Q: What surface of oncomodulin does this nanobody cover? These are the starting sequences.

Oncomodulin: MSITDILSADDIAAALQECQDPDTFEPQKFFQTSGLSKMSASQLKDIFQFIDNDQSGYLDEDELKYFLQRFQSDARELTESETKSLMDAADNDGDGKIGADEFQEMVHS

Nanobody: EVQLVESGGGLVQPGRSLTLSCAASGFTPRNDITGWYRQAPGKQRELVAAILGDLTKYADSVKGRFTISRDNAKNSIYLQMNSLRPEDTALYYCAAFQFRPYGIDEYWGQGTQVTVSS

Backbone model:
């Protein structure tokens, strides 16, 4: 059982392949190739709640380094630079946390 | 503690319908991927249908015939199976899937048998 039971396994595999090497992750490209960018705001919030593994309502920088592993358990960790870039893209208020609304806005930006 | 209990299986003729039910306790299905899986004798367990919030996904072999739904008030997940075929004969499991900080929690029911035979 994996998130590909609800998402397109082919799209997720393609998205992960595009960023398989360190420092090749680009958030907007990943969202487009994975099919996330085509989802509704409500669907993206459902996905966010699922990947928020401690159910805190937020993703922090420690959780973001495992972002790709939410889509495939053996995926690589994001580099420190990639993690920072992802946080900067989503964290509109600078508190170091990404909520469901910020996630959805980032994916659709 | 998470518990999943399936019901609704049975012996039916081809072309008939059944509804499977899964009563969940210890979690809210809205926040987790939940689904139905089946395993025929000698075969690997396969996805039938999954639901997360408003997202649904179906195996190609059941698209157009099976419908997954949930009732949050009853904390229950359902599988409506129409136009049943002998190939749908299997033990059907309800399952739930959660990410946790140090792994993935999977919860499975005991299974309910569906047999489609003339």
């Amino acid at each position: 059982m994996s998130i590909t039971d609800i998402l397109s396994a082919d799209d997720i595999a393609a998205a992960l392949q595009e960023c398989q090497d360190p420092d090749t992750f680009e958030p907007q490209k990943f969202f487009q190739t994975s099919g996330l960018s085509k989802m509704s705001a409500s669907q993206l919030k459902d996905i966010f709640q699922f990947i928020d593994n401690d159910q805190s309502g937020y993703l922090d920088e420690d959780e973001l380094k495992y972002f790709l592993q939410r889509f495939q358990s053996d995926a690589r960790e994001l580099t420190e630079s990639e993690t920072k870039s992802l946080m900067d893209a989503a964290d509109n208020d600078g508190d170091g946390k990404i909520g469901a609304d910020e996630f959805q806005e980032m994916v659709h930006s | 503690e998470v518990q999943l209990v399936e019901s609704g299986g049975g012996l039916v003729q081809p072309g008939r319908s059944l509804t499977l039910s899964c009563a969940a306790s210890g979690f809210t299905p809205r926040n987790d991927i939940t689904g139905w899986y089946r395993q025929a004798p000698g075969k690997q367990r396969e996805l039938v249908a999954a639901i997360l919030g408003d997202l649904t996904k179906y195996a190609d072999s059941v698209k157009g015939r099976f419908t997954i739904s949930r009732d949050n008030a009853k904390n229950s997940i359902y599988l409506q199976m129409n136009s049943l075929r002998p190939e749908d004969t299997a033990l059907y499991y309800c399952a739930a899937f959660q990410f946790r900080p140090y792994g993935i929690d999977e919860y499975w029911g005991q299974g309910t048998q569906v047999t489609v035979s003339s």

A: It covers the target's N-terminal segment, including Met1 and Ile6, and a helix bearing Asp46, Ile47 and Phe50. Numbering is sequential along each chain, not an antibody scheme. All structures and outcomes here are computed predictions, not measurements.

Q: Substitutions are always in the binder, and the partners I name are the target's. How does I33F, A50R and R100E fare? Ile33 in CDR1 rests against Ile3, Ile6 and Phe50, Ala50 grazes Asp5 and Ile6, and Arg100 grazes Asn53.

A: This candidate scores far below the start, with no reliable placement on the target. Larger side chains at 33 and 50 may crowd the interface.

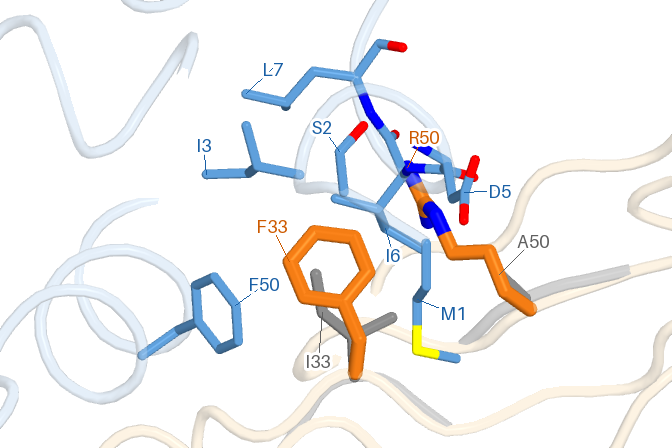
I33F and A50R overlaid on the earlier pose near Ile6 and Phe50, with old side chains gray, new ones orange and target residues blue. Here and below, any dashes link polar atoms that lie close in one sampled model; a bond that most other predictions lack is treated as absent in the text.

Q: What about L52W, F97L and F99N? Leu52 in CDR2 contacts Ile6, Asp46, Ile47 and Phe50. In CDR3, Phe97 meets Met1, Ser2 and Phe50, and Phe99 meets Phe50 and Arg70.

A: It is a poorer predicted binder, and its pose is uncertain. Reshaping so much around the target's Phe50 probably spoils the fit.

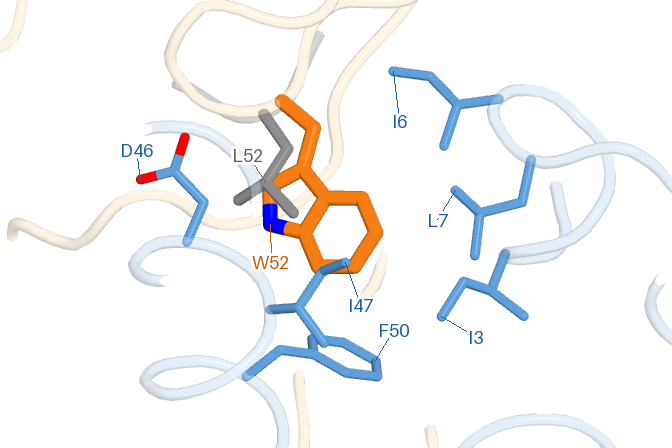
L52W beside target Ile6, Ile47 and Phe50.

Q: And L55D with R100N? Leu55 in CDR2 lies against Ile6, Gln43 and Ile47, while Arg100 just reaches Asn53.

A: The pair scores far below the start. No dependable pose emerges, but burying a carboxylate against isoleucines is likely costly.

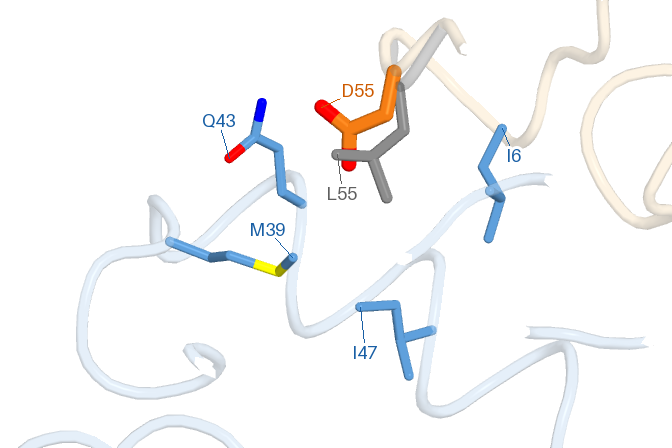
L55D overlaid on the earlier pose near target Ile6 and Ile47.

Q: Take K57R with F97L. Lys57 in CDR2 touches Ile6 and hydrogen-bonds to the backbone of Thr4 and Leu7. Phe97 covers Met1, Ser2 and Phe50.

A: It scores level with the start, which stays. Arginine keeps those bonds and adds contact with Asp5, while leucine keeps phenylalanine's partners. Both seem adequate stand-ins.

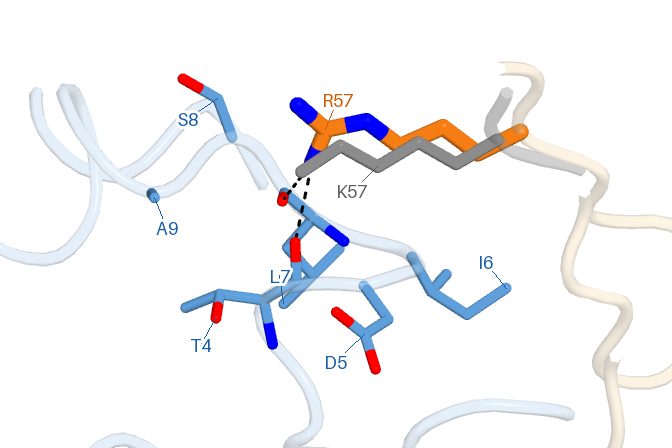
K57R beside target Thr4, Asp5 and Leu7.

Q: What if Thr56, which brushes Ile6, and the backbone-binding Lys57 change through T56W and K57Y?

A: That gives a much poorer predicted binder with no clear pose. Tyrosine probably cannot reproduce lysine's bonds, though the bulky tryptophan may contribute.

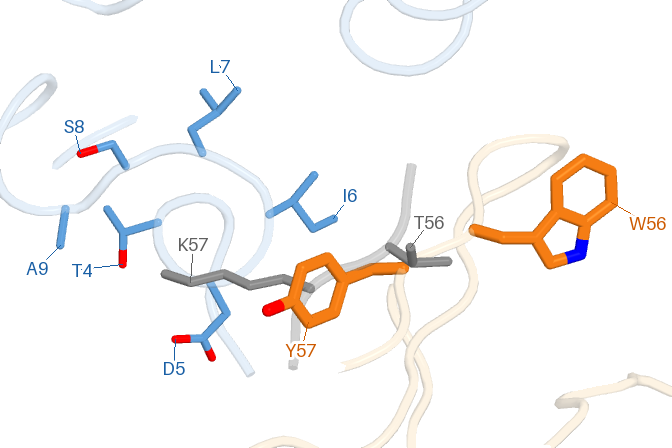
T56W and K57Y near target Thr4, Ile6 and Leu7.

Q: How about D32F, I33V and E106F? Asp32 skims Phe50, Ile33 contacts Ile3, Ile6 and Phe50, and Glu106 skims Met1.

A: It scores below the start, with its contacts unresolved. Valine may underfill the space, or the new rings may fit badly.

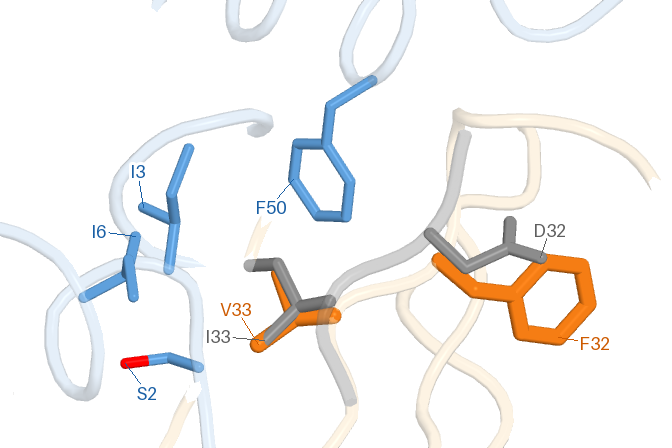
I33V and D32F near target Ile3, Ile6 and Phe50.

Q: Consider L52W, G53S and A96L. Leu52 sits among Ile6, Asp46, Ile47 and Phe50. Gly53 lightly touches Asp46, as Ala96 does Met1.

A: This one scores far below the start and cannot be placed confidently. Both candidates carrying Trp52 lose ground, suggesting it is too large, though it never appears alone.

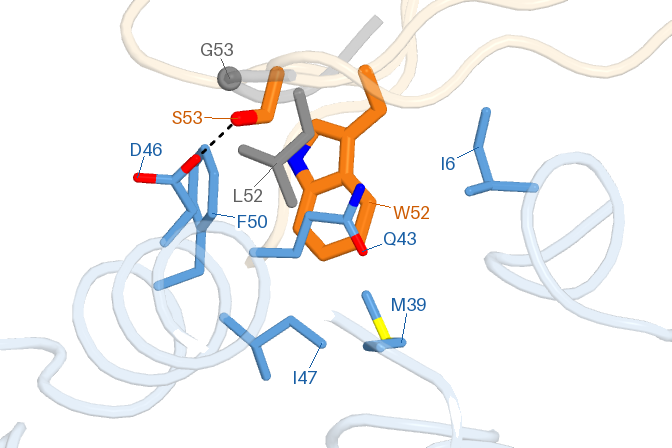
L52W and G53S near target Asp46, Ile47 and Phe50.

Q: What do L55F and F99L do? Leu55 meets Ile6, Gln43 and Ile47, and Phe99 meets Phe50 and Arg70.

A: They make a poorer predicted binder. A ring may not fit at 55, but without a trustworthy pose the cause stays open.

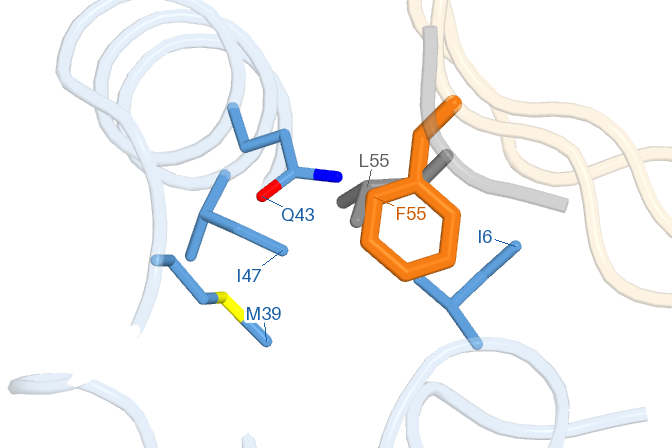
L55F beside target Ile6, Gln43 and Ile47.

Q: And I33M with G35A, where Ile33 leans on Ile3, Ile6 and Phe50, and Gly35 grazes Met1?

A: The candidate scores below the start, without a settled pose. Perhaps CDR1 has little room for a longer chain or an added methyl.

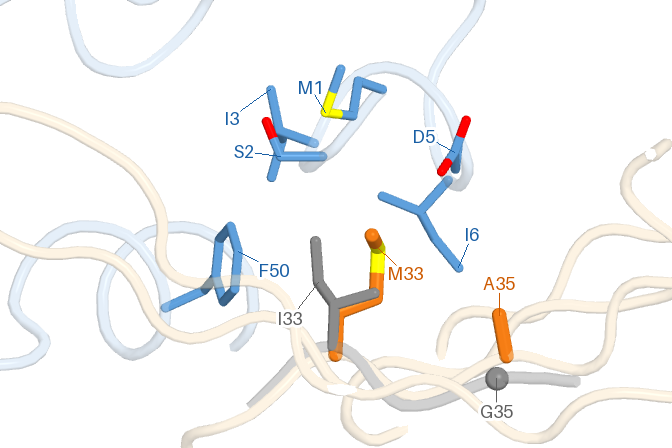
I33M and G35A near target Met1, Ile6 and Phe50.

Q: What of D54W, A96L and F99T? Asp54 bonds through its backbone to Asp46, bringing like charges close. Ala96 brushes Met1, and Phe99 contacts Phe50 and Arg70.

A: It scores about the same and is not kept. Trp54 retains the bond, while Leu96 has no steady partner. Thr99 keeps the old contacts, adds Asn53 and bonds to Phe50's backbone, and the binder's Arg30 reaches Asn53 and Gln55. These gains don't explain the tie.

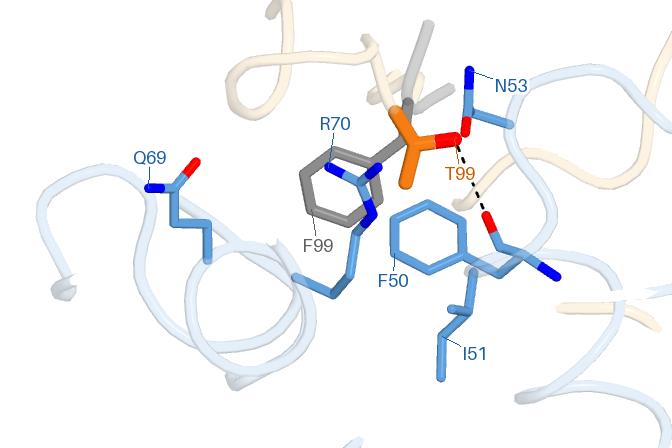
F99T beside target Phe50, Asn53 and Arg70.

Q: How do I33L and F99Y compare? Both old residues touch Phe50, with Ile33 also on Ile3 and Ile6, and Phe99 on Arg70.

A: Roughly level, so the start remains the best design so far. Leu33 loses Ile3, Tyr99 rests only on Asn53, and Leu52 loses Asp46. The remaining hydrophobic contacts apparently suffice.

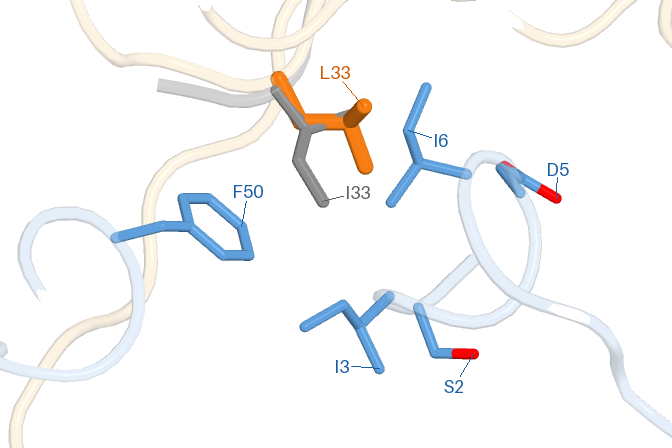
I33L near target Ile3, Ile6 and Phe50.

Q: What about T34M, F97L and F99Y? Thr34 has no stable contact. Phe97 covers Met1, Ser2 and Phe50, and Phe99 covers Phe50 and Arg70.

A: It scores above the start, and all three carry forward. Met34 grazes Met1, Leu97 keeps the old partners, and the binder's Ala95 gains Met1. Tyr99 now contacts Phe50, Ile51, Asn53 and Arg70, bonding to Arg70's backbone. Since F97L and F99Y each appear in level candidates, the gain may depend on Met34 or on the combination.

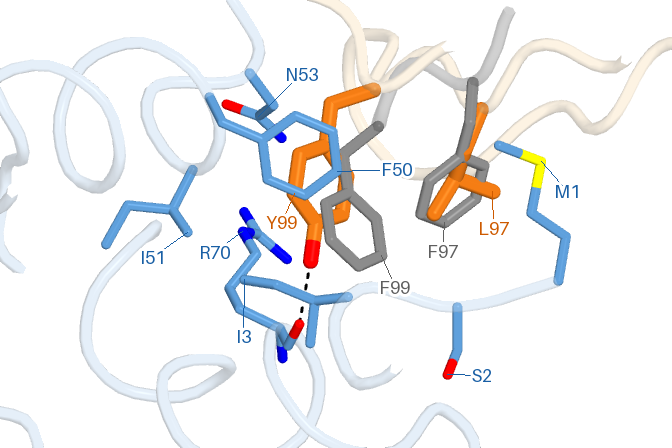
F99Y and F97L near target Met1, Phe50 and Arg70.

Q: On that design, what follows from G53I, L55Y and K57E? Gly53 skims Asp46, Leu55 meets Ile6, Met39, Gln43 and Ile47, and Lys57 bonds to Thr4 and Leu7.

A: A far poorer predicted binder, with no reliable pose. Glutamate cannot donate hydrogen bonds to backbone carbonyls, and the added bulk may crowd CDR2.

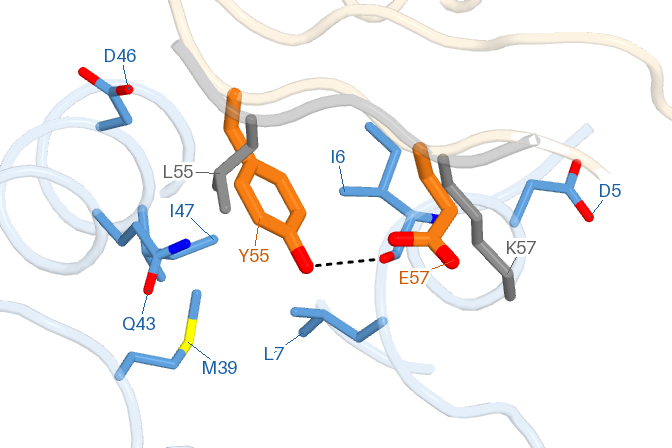
L55Y and K57E near target Ile6, Leu7 and Gln43.

Q: And Y99V with P101Y? Tyr99 spans Phe50, Ile51, Asn53 and Arg70, while Pro101 hardly reaches Asn53.

A: The pair scores above the best design so far and is kept. Val99 gives up Ile51 and the hydrogen bond. However, the binder's Tyr101 and Tyr102 settle on Tyr66, the backbones of Arg100 and Tyr101 bond to Arg70, and Ile104 touches Arg70 too. Wider engagement of CDR3 plausibly outweighs the loss.

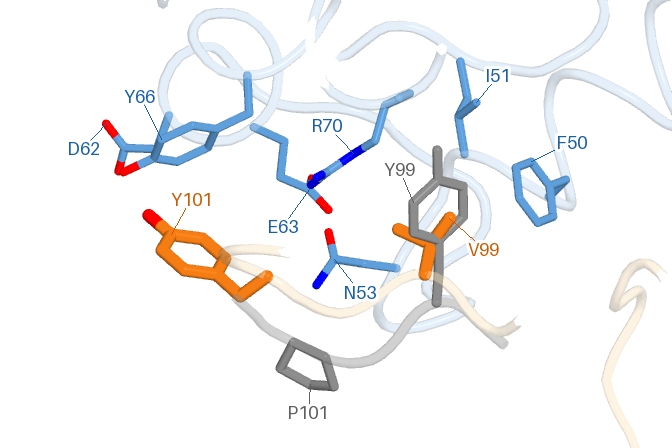
Y99V and P101Y near target Phe50, Tyr66 and Arg70.

Q: What about D32I and A96P? Asp32 only brushes Phe50, and Ala96 only brushes Met1.

A: It scores far below the best design so far, and its placement is uncertain. Those faint contacts explain little, though proline may distort the base of CDR3.

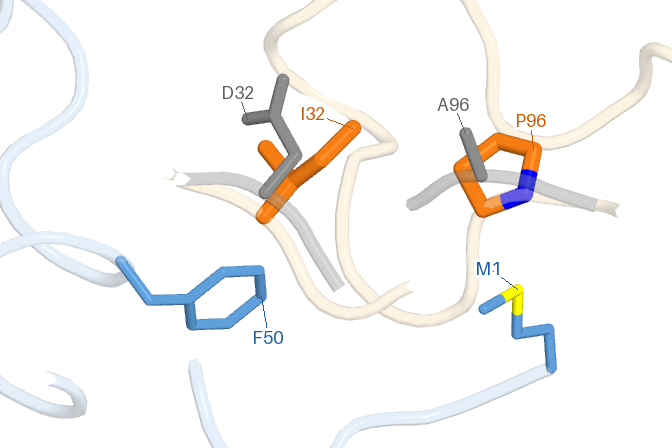
D32I and A96P overlaid on the earlier pose near target Met1 and Phe50.

Q: How do L55I and I104R fare? Leu55 contacts Ile6, Met39, Gln43 and Ile47, and Ile104 lies on Arg70.

A: They yield a better predicted binder, and both stay. Ile55 keeps the same partners, and Arg104 moves to Ser73. The binder's Tyr101 gains Asn53, and Trp108 gains Met1 as Ile33 loses it. The fit may be subtly improved, but neither substitution can take sole credit.

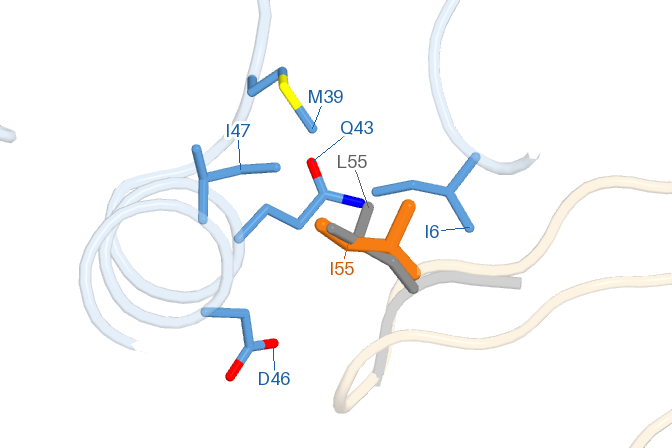
L55I beside target Ile6, Met39, Gln43 and Ile47.

Q: Consider N31R, D54T and Y102R. Asn31 bonds to Gln49 and Asp46's backbone, Asp54 still faces Asp46, and Tyr102 rests on Tyr66.

A: This candidate scores above the best design so far and replaces it. Arg31 lies along Gln49 and Gln55 without the old bonds, Arg102 keeps Tyr66, and Thr54 adds a side-chain bond to Asp46. The target's Asn53 loses its bond with Arg30 and contact with Tyr101. Trading repulsion for a hydrogen bond probably helps, although the D54W candidate also removes that charge and only ties.

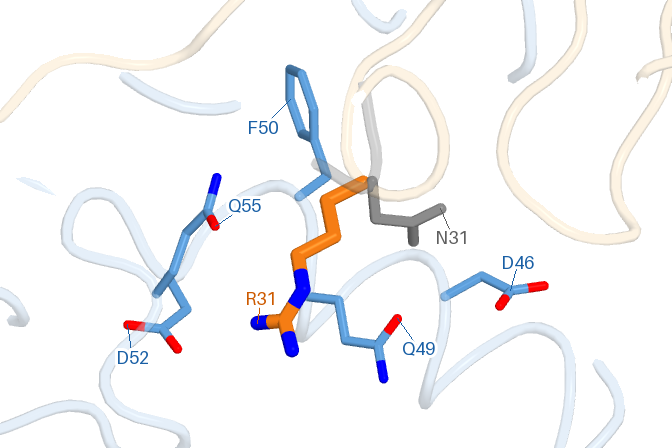
N31R near target Asp46, Gln49 and Gln55.

Q: And L52M with Y101Q? Leu52 touches Ile6, Asp46, Ile47 and Phe50, while Tyr101 lies on Tyr66 and bonds to Arg70.

A: It is a far poorer predicted binder. Met52 loses Asp46, Gln101 keeps the bond but loses Tyr66, and Leu97 leaves Phe50. Ile33 regains Met1, and Arg104 shifts a hydrogen bond from Met1's backbone to Gln69's. Lost packing against the target's aromatic rings is a likely cause.

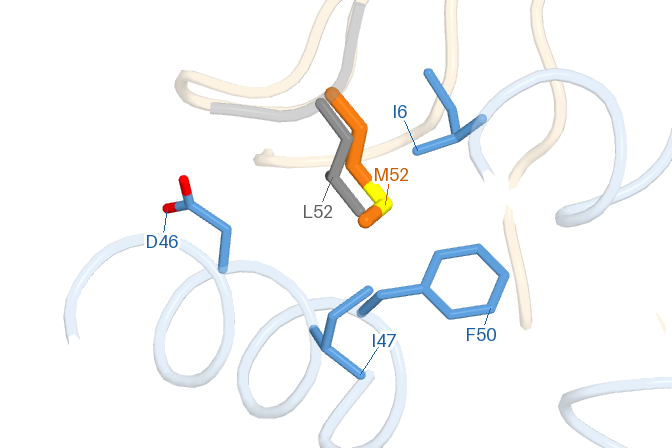
L52M near target Ile6, Asp46, Ile47 and Phe50.

Q: Which design is best overall?

A: The one carrying N31R, T34M, D54T, L55I, F97L, F99V, P101Y, Y102R and I104R. It scores far above the start, with a confidently modelled interface.

Its sequence: EVQLVESGGGLVQPGRSLTLSCAASGFTPRRDIMGWYRQAPGKQRELVAAILGTITKYADSVKGRFTISRDNAKNSIYLQMNSLRPEDTALYYCAALQVRYRGRDEYWGQGTQVTVSS

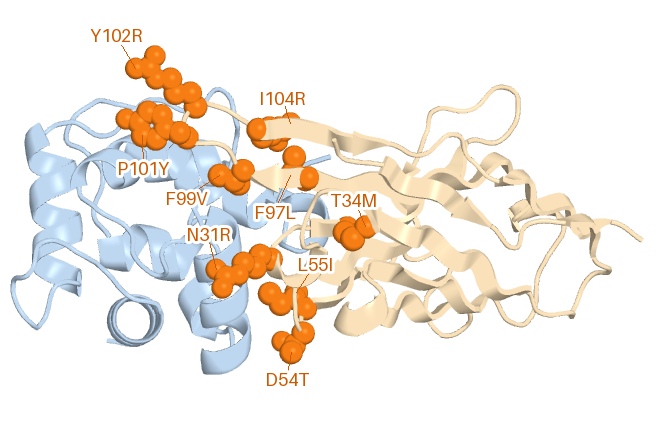
The final complex, with the target pale blue, the binder pale orange and side chains differing from the start as orange spheres.

Q: So what does this target want from a binder?

A: The predictions favor medium-sized aliphatic side chains over the target's Ile6, Ile47 and Phe50, supplied by the binder's Ile33, Leu52 and Ile55. They favor lysine or arginine at 57 for the backbone of target Thr4 and Leu7, and a neutral hydrogen-bond donor at 54 facing Asp46. In CDR3, they favor Leu97 and Val99 on Phe50, with an aromatic ring at 101 on Tyr66 and backbone bonds to Arg70.

They disfavor candidates with aromatics at binder positions 33, 52 or 55, methionine at 33 or 52, acids at 55 or 57, or proline at 96. Because every substitution comes with others, each preference remains an inference.